Researcher: Which surface of the target does the binder cover?

Modeller: The target is a DUF4160 domain-containing protein from Vibrionales. The binder covers its N-terminal loop, nearby strands, another loop and the largely hydrophobic C-terminal end. All structures and binding outcomes here are computed, not measured.

Researcher: The target sequence is: MFAIHREYELKNQQDCHAHIQVNPTGNLEFEILESHEHHNTDFSHLSFEFEEGNIKVLGQDQDGKHCDWQLLLAEKDAKELNHLVVLATEQYETLMRDLF

The starting design, a 67-residue minibinder, is: HLKFSKKQEKIIEKRFKKQLEKILDEYEKLYENDPEEVENNPELTYDIMKMARDIYKLILEKEAAKQ

Folding the sequences together gives this model.
């Protein structure tokens, strides 16, 4: 499995888009196309909140103690991203088993 | 800076080569199934190179952890 790229519209900012890259090496990267803000977060520091009317993807900092960023997405997009992260996590675990 | 013995360097090289062969096999399958998709996707080359570098780093970390 290679990296998967998606572009999602942000729900909290008009005409803003995230280019998201899901890596089988265990991390998610994204850039906000309009601002060039960039983040890289390990899968173990991601969480998804599927609250009606407020669908969020959250990234923790390296220590896992503080929220580093959040993305507000359409439910369809957040569900797709969650599925992609689950698949990539399985590939990452297989890779790590083969390396260690 | 990490320093490895010649024996460790051989182990690192062998493991990395094995993982590169897996990456290339997957790429060949993708190309055989959809050559136009591969040829029209310049990001794929960069993704492969990044994946290889990240895997190499993971191998180095594993060998360093044995000491």

In helix 1, binder E26 touches target M1 and F2 and hydrogen-bonds to M1's backbone. In helix 2, E43 touches target H5. Would you keep E26→I + E43→T or drop it?

Modeller: Drop it; predicted binding suffers badly, and no reliable pose emerges. Isoleucine's side chain cannot make that hydrogen bond, but either substitution could be responsible.

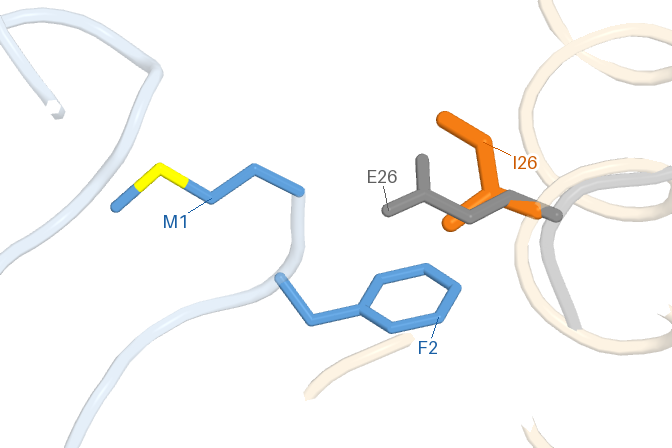
E26→I overlaid on the earlier pose by target M1 and F2, with the old side chain gray, the new orange and the target blue. Throughout, dashed lines are the polar contacts of just the one model drawn; the text counts only contacts that most of the models share.

Researcher: Binder L58 and I59 rest on target M96 and L99, respectively. Is binding lost with L58→S + I59→V?

Modeller: Yes, predicted binding declines steeply, leaving no trustworthy pose. Both side chains shrink, which probably leaves this hydrophobic patch poorly covered.

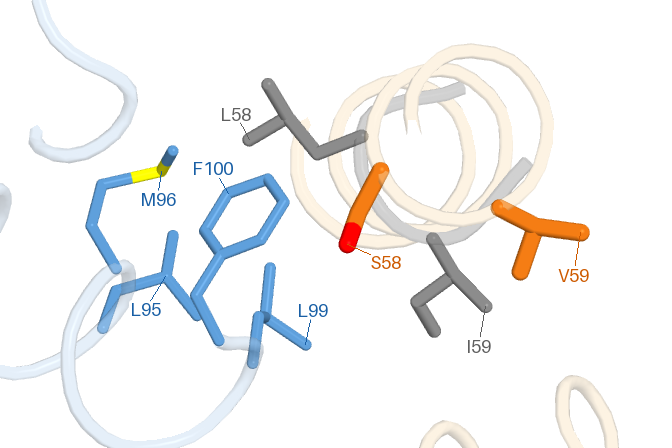
L58→S + I59→V overlaid on the earlier pose near target L95, M96, L99 and F100.

Researcher: Binder M51, in helix 2, contacts target F2 and P24. With M51→E, should we expect improvement?

Modeller: No, expect a large decline, with no dependable pose. Perhaps this design cannot spare methionine's hydrophobic contact.

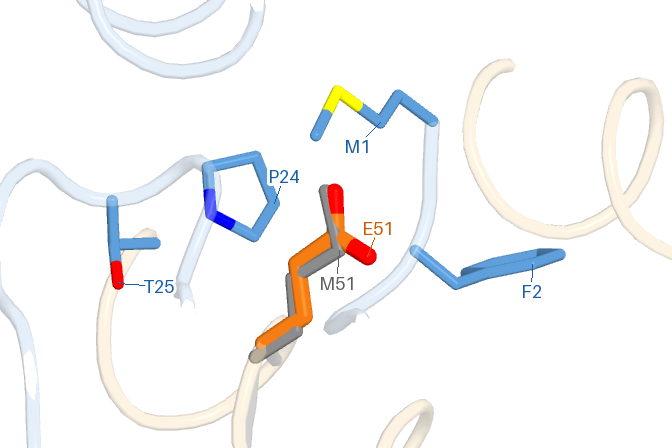
M51→E overlaid on the earlier pose near target M1, F2, P24 and T25.

Researcher: Binder D54 touches target T25, while K62 touches L99 and F100 and hydrogen-bonds to L99's backbone. Would D54→L + K62→Y be preferred over the running best?

Modeller: No, the starting design is predicted to bind far better. The variant has no convincing pose, and the two effects cannot be separated.

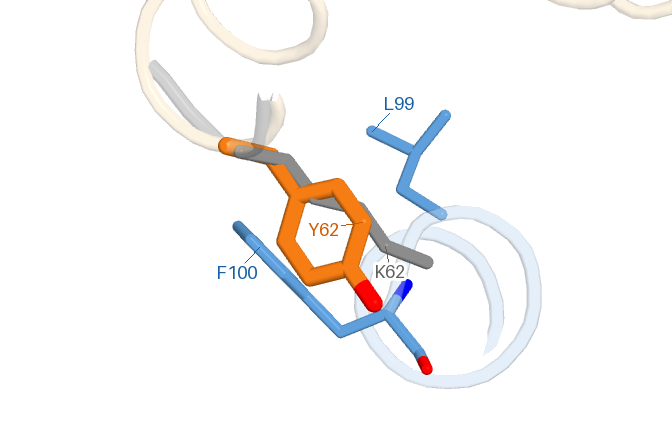
K62→Y overlaid on the earlier pose beside target L99 and F100.

Researcher: E26→F alone replaces the glutamate bonded to target M1. Keep or drop?

Modeller: Drop it; modelled binding falls sharply, again without a reliable pose. Hydrophobic bulk apparently cannot replace glutamate's polar tip.

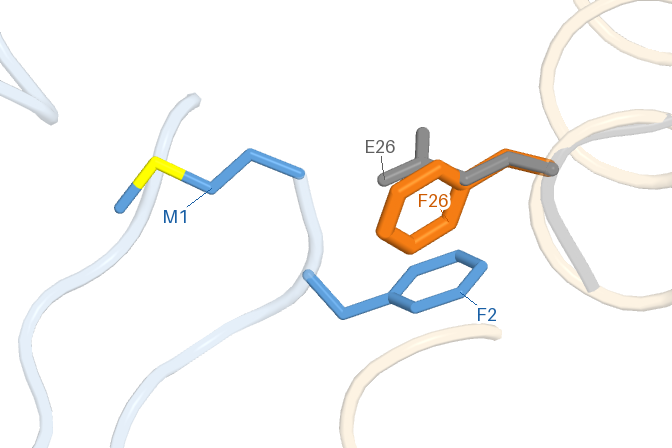
E26→F overlaid on the earlier pose beside target M1 and F2.

Researcher: Binder Q19, in helix 1, lies against target L99. Is binding lost with Q19→Y?

Modeller: No, a gain is predicted, making this the running best. Y19 contacts target M1, L95 and L99, its ring probably covering these nonpolar side chains better. Binder R15 now reaches target F100, and binder K18 touches L99 and bonds to D98's backbone. The D54 and I59 contacts with target T25 and L99 lapse.

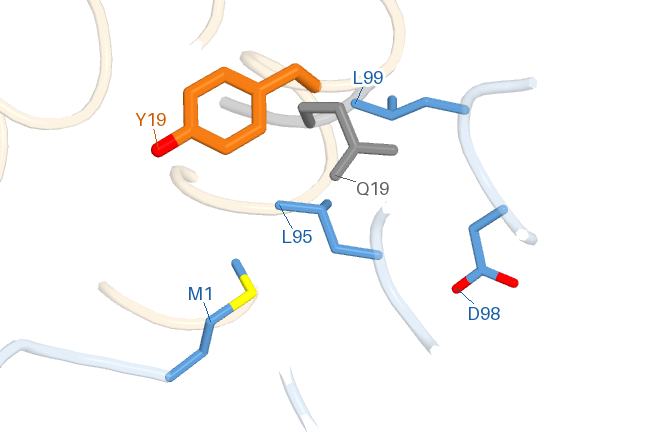
Q19→Y among target M1, L95, D98 and L99.

Researcher: Binder D47, in helix 2, touches target A3 and hydrogen-bonds to H5. Should we expect D47→E to help?

Modeller: No, expect a decline. E47 keeps the H5 bond but loses A3, and binder I55 leaves target L95. The longer side chain seems to fit less well.

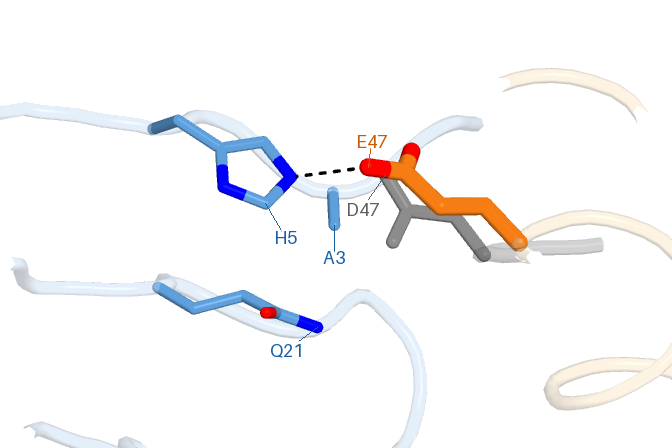
D47→E near target A3, H5 and Q21.

Researcher: Binder L30, in helix 1, sits against target F2. Would L30→I be preferred?

Modeller: No, the running best is predicted to bind far better. I30 still touches F2, and small shifts elsewhere hardly explain the drop. Branching next to the backbone may suit this helix poorly.

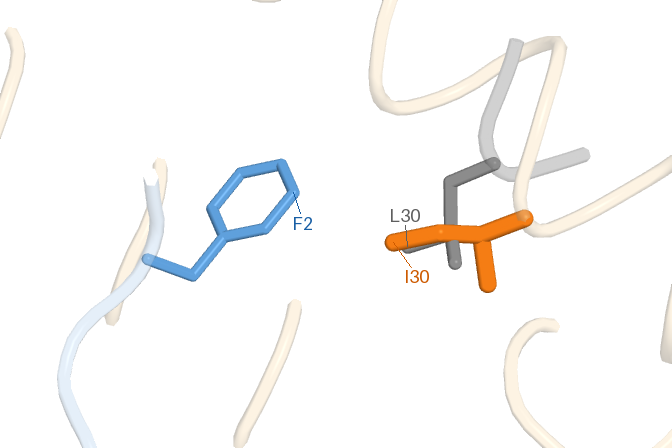
L30→I beside target F2.

Researcher: Binder I23, in helix 1, touches target M1 and F2, and E43 touches H5. Keep or drop I23→V + E43→Q?

Modeller: Keep it; predicted binding improves, so both carry forward. Each retains its partners. Binder L58 gains target F100, binder K22 shifts from M1 and L95 toward D98, and binder I55 loses L95. A smaller side chain or a removed charge might help, but neither is isolated.

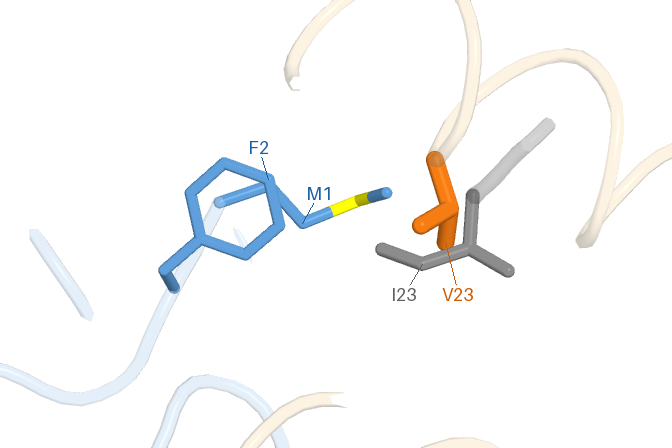
I23→V beside target M1 and F2.

Researcher: Binder E26 still bonds to target M1 in this running best. Is binding lost with E26→Y?

Modeller: Yes, the predicted decline is large. Y26 touches target M1 and F2 without the hydrogen bond, while binder K18, L30 and D47 lose packing against D98, F2 and A3, respectively. Glutamate's reach and polarity both seem to matter.

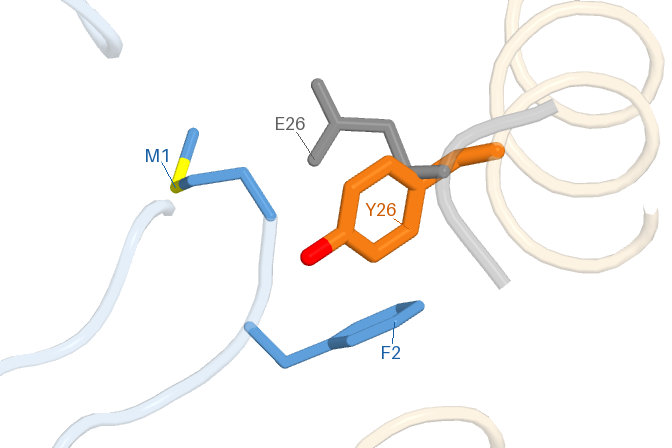
Y in place of E at binder position 26 (E26→Y), beside target M1 and F2.

Researcher: Binder I55, in helix 2, only grazes target T25, L95, M96 and L99. Should we expect improvement from I55→Q?

Modeller: No, expect a large decline. The pose changes and Q55 finds no lasting partner. Even a lightly touching residue may need to be nonpolar in such hydrophobic surroundings.

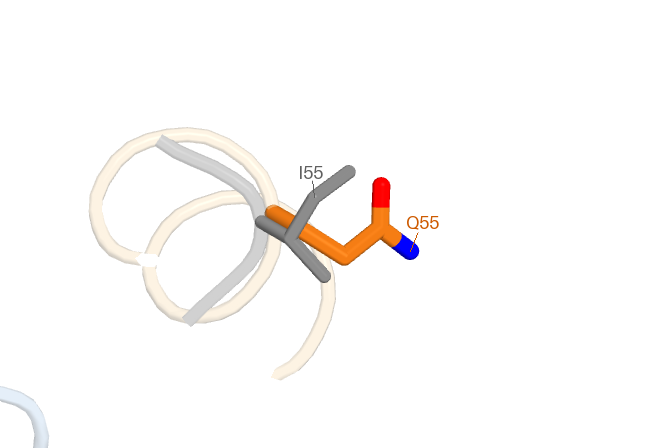
I55→Q, with the old binder overlaid on the new pose.

Researcher: E26→D + D54→P alters the binder's link to target M1 and a residue just brushing T25. Would it be preferred?

Modeller: No, modelled binding strongly favors the running best. D26 touches only target F2, and P54 still brushes T25. Binder M51 gains target N23, while L58 loses F100. Aspartate may be too short, and proline may distort helix 2.

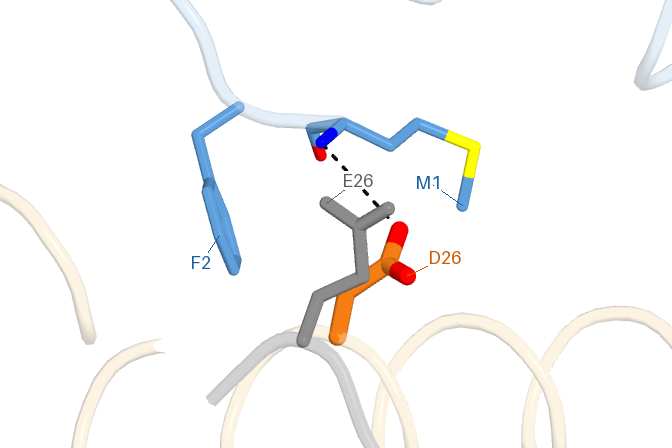
E26→D near target M1 and F2.

Researcher: Binder L44, in helix 2, also meets target F2. Keep or drop L44→V?

Modeller: Drop it; predicted binding suffers greatly. V44 makes no consistent target contact, probably because it cannot reach the ring.

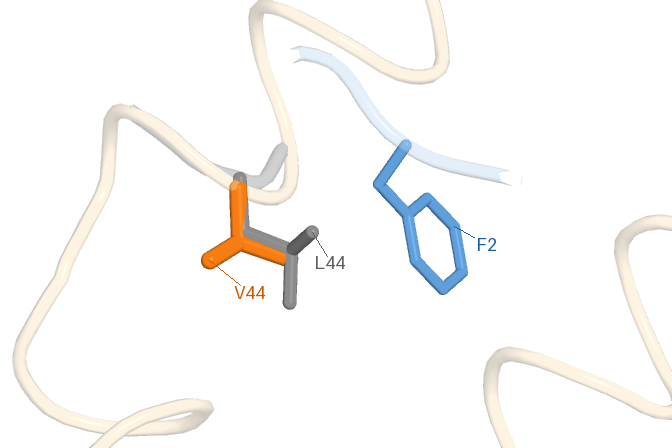
L44→V near target F2.

Researcher: Binder D47 engages target A3 and H5, and I59 now touches F100. Is binding lost with D47→Y + I59→W?

Modeller: Yes, predicted binding declines. The binder sits differently, and neither ring holds a target contact. One or both may be too bulky.

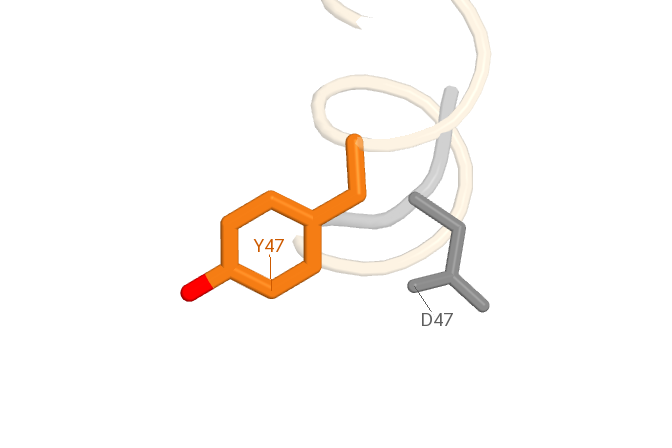
D47→Y, with the old binder overlaid on the new pose.

Researcher: Binder K18, in helix 1, touches target D98 and L99 and bonds to D98's backbone. Should we expect K18→N to help?

Modeller: No, expect a decline. N18 only skims both, although binder Y19 picks up target M1. Lysine's length and positive charge probably suit this acidic helix end.

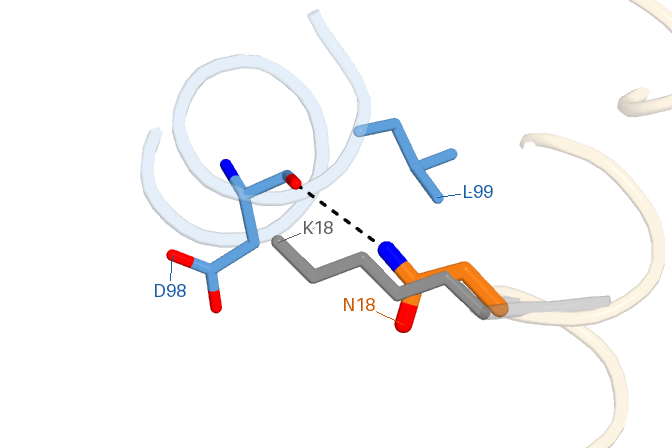
K18→N near target D98 and L99.

Researcher: Binder L30 touches target F2, and K50, in helix 2, forms a salt bridge with target E29. Would L30→I + K50→E be preferred?

Modeller: No, the running best is predicted to bind better. I30 keeps F2, while E50 hydrogen-bonds to target Q21 but sits near the like-charged E29. Binder K18 loses packing on D98. Repulsion is plausible, but L30→I alone hurts an earlier design, so the charge reversal cannot take sole blame.

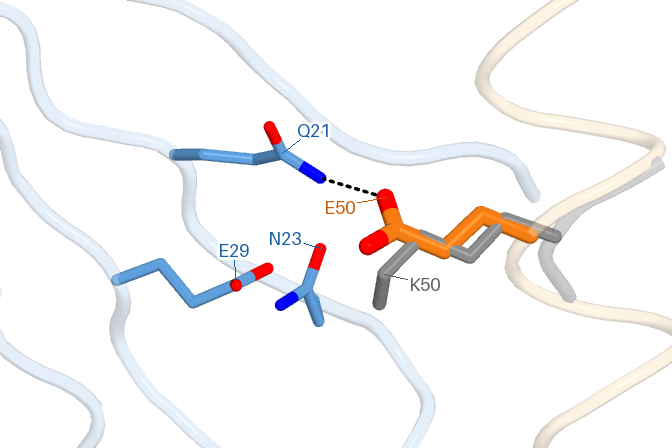
K50→E near target Q21, N23 and E29.

Researcher: D47→N removes the charge from the binder's partner for target A3 and H5. Keep or drop?

Modeller: Drop it; predicted binding plunges, with no credible pose. Asparagine is similar in size, so the carboxylate itself probably matters.

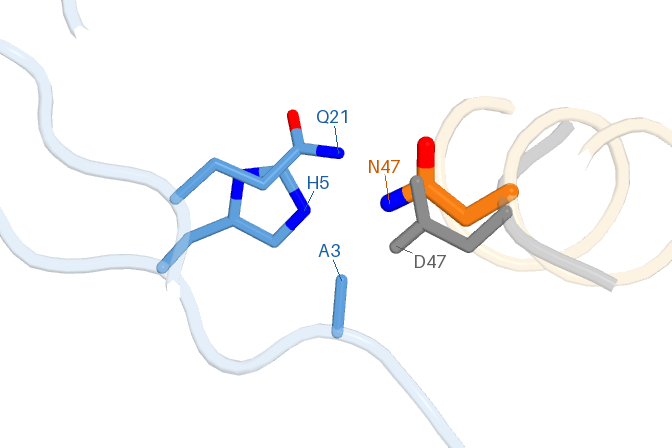
D47→N near target A3, H5 and Q21.

Researcher: Binder M51 still contacts target F2 and P24. Is binding lost with M51→E in the present running best?

Modeller: No, a gain is predicted, and it carries forward. E51 keeps P24 and gives up F2, which does not explain the improvement. The same substitution hurts the starting design badly, so the intervening changes presumably make methionine dispensable.

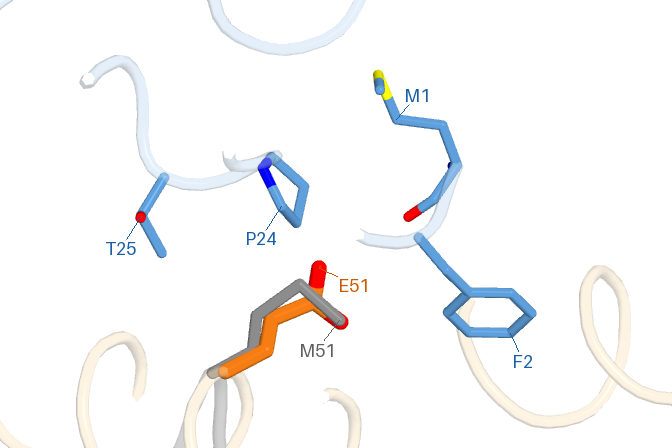
M51→E near target M1, F2, P24 and T25.

Researcher: Which design is best overall?

Modeller: The one carrying Q19→Y + I23→V + E43→Q + M51→E. It has a confidently modelled interface and far better predicted binding than the start.

Its sequence is: HLKFSKKQEKIIEKRFKKYLEKVLDEYEKLYENDPEEVENNPQLTYDIMKEARDIYKLILEKEAAKQ

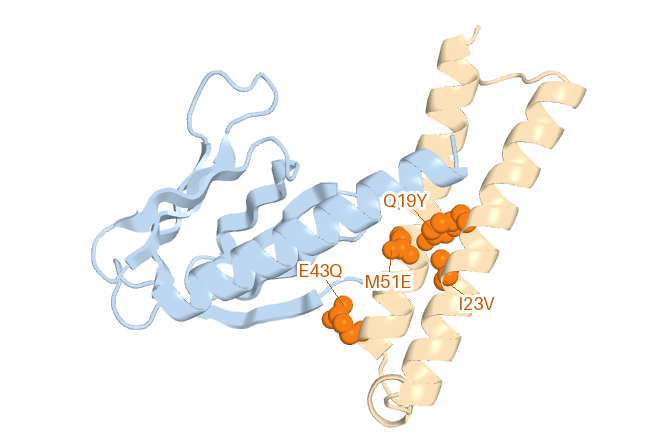
The final complex, with the target pale blue, the binder pale orange and substituted side chains as orange spheres.

Researcher: What does this target want from a binder?

Modeller: The predictions favor hydrophobic cover at both of its termini. Target F2 is surrounded by binder L30, L44 and I48, with leucine preferred at 30 and 44. At the C-terminal end, binder Y19 covers target L95 and L99, L58 and I59 meet F100, and nearby position 55 favors a nonpolar side chain.

Around these patches, they favor lysines at binder 18 and 22 facing target D98, K50 opposite target E29, and aspartate at 47 for target H5. Glutamate is preferred at 26, although its bond to target M1 is absent from the final model. V23 and Q43 are supported only as a pair, and E51 only alongside the other retained substitutions.

They argue against aromatic rings at 26, shorter side chains at 18 and 44, and lengthening or neutralizing D47.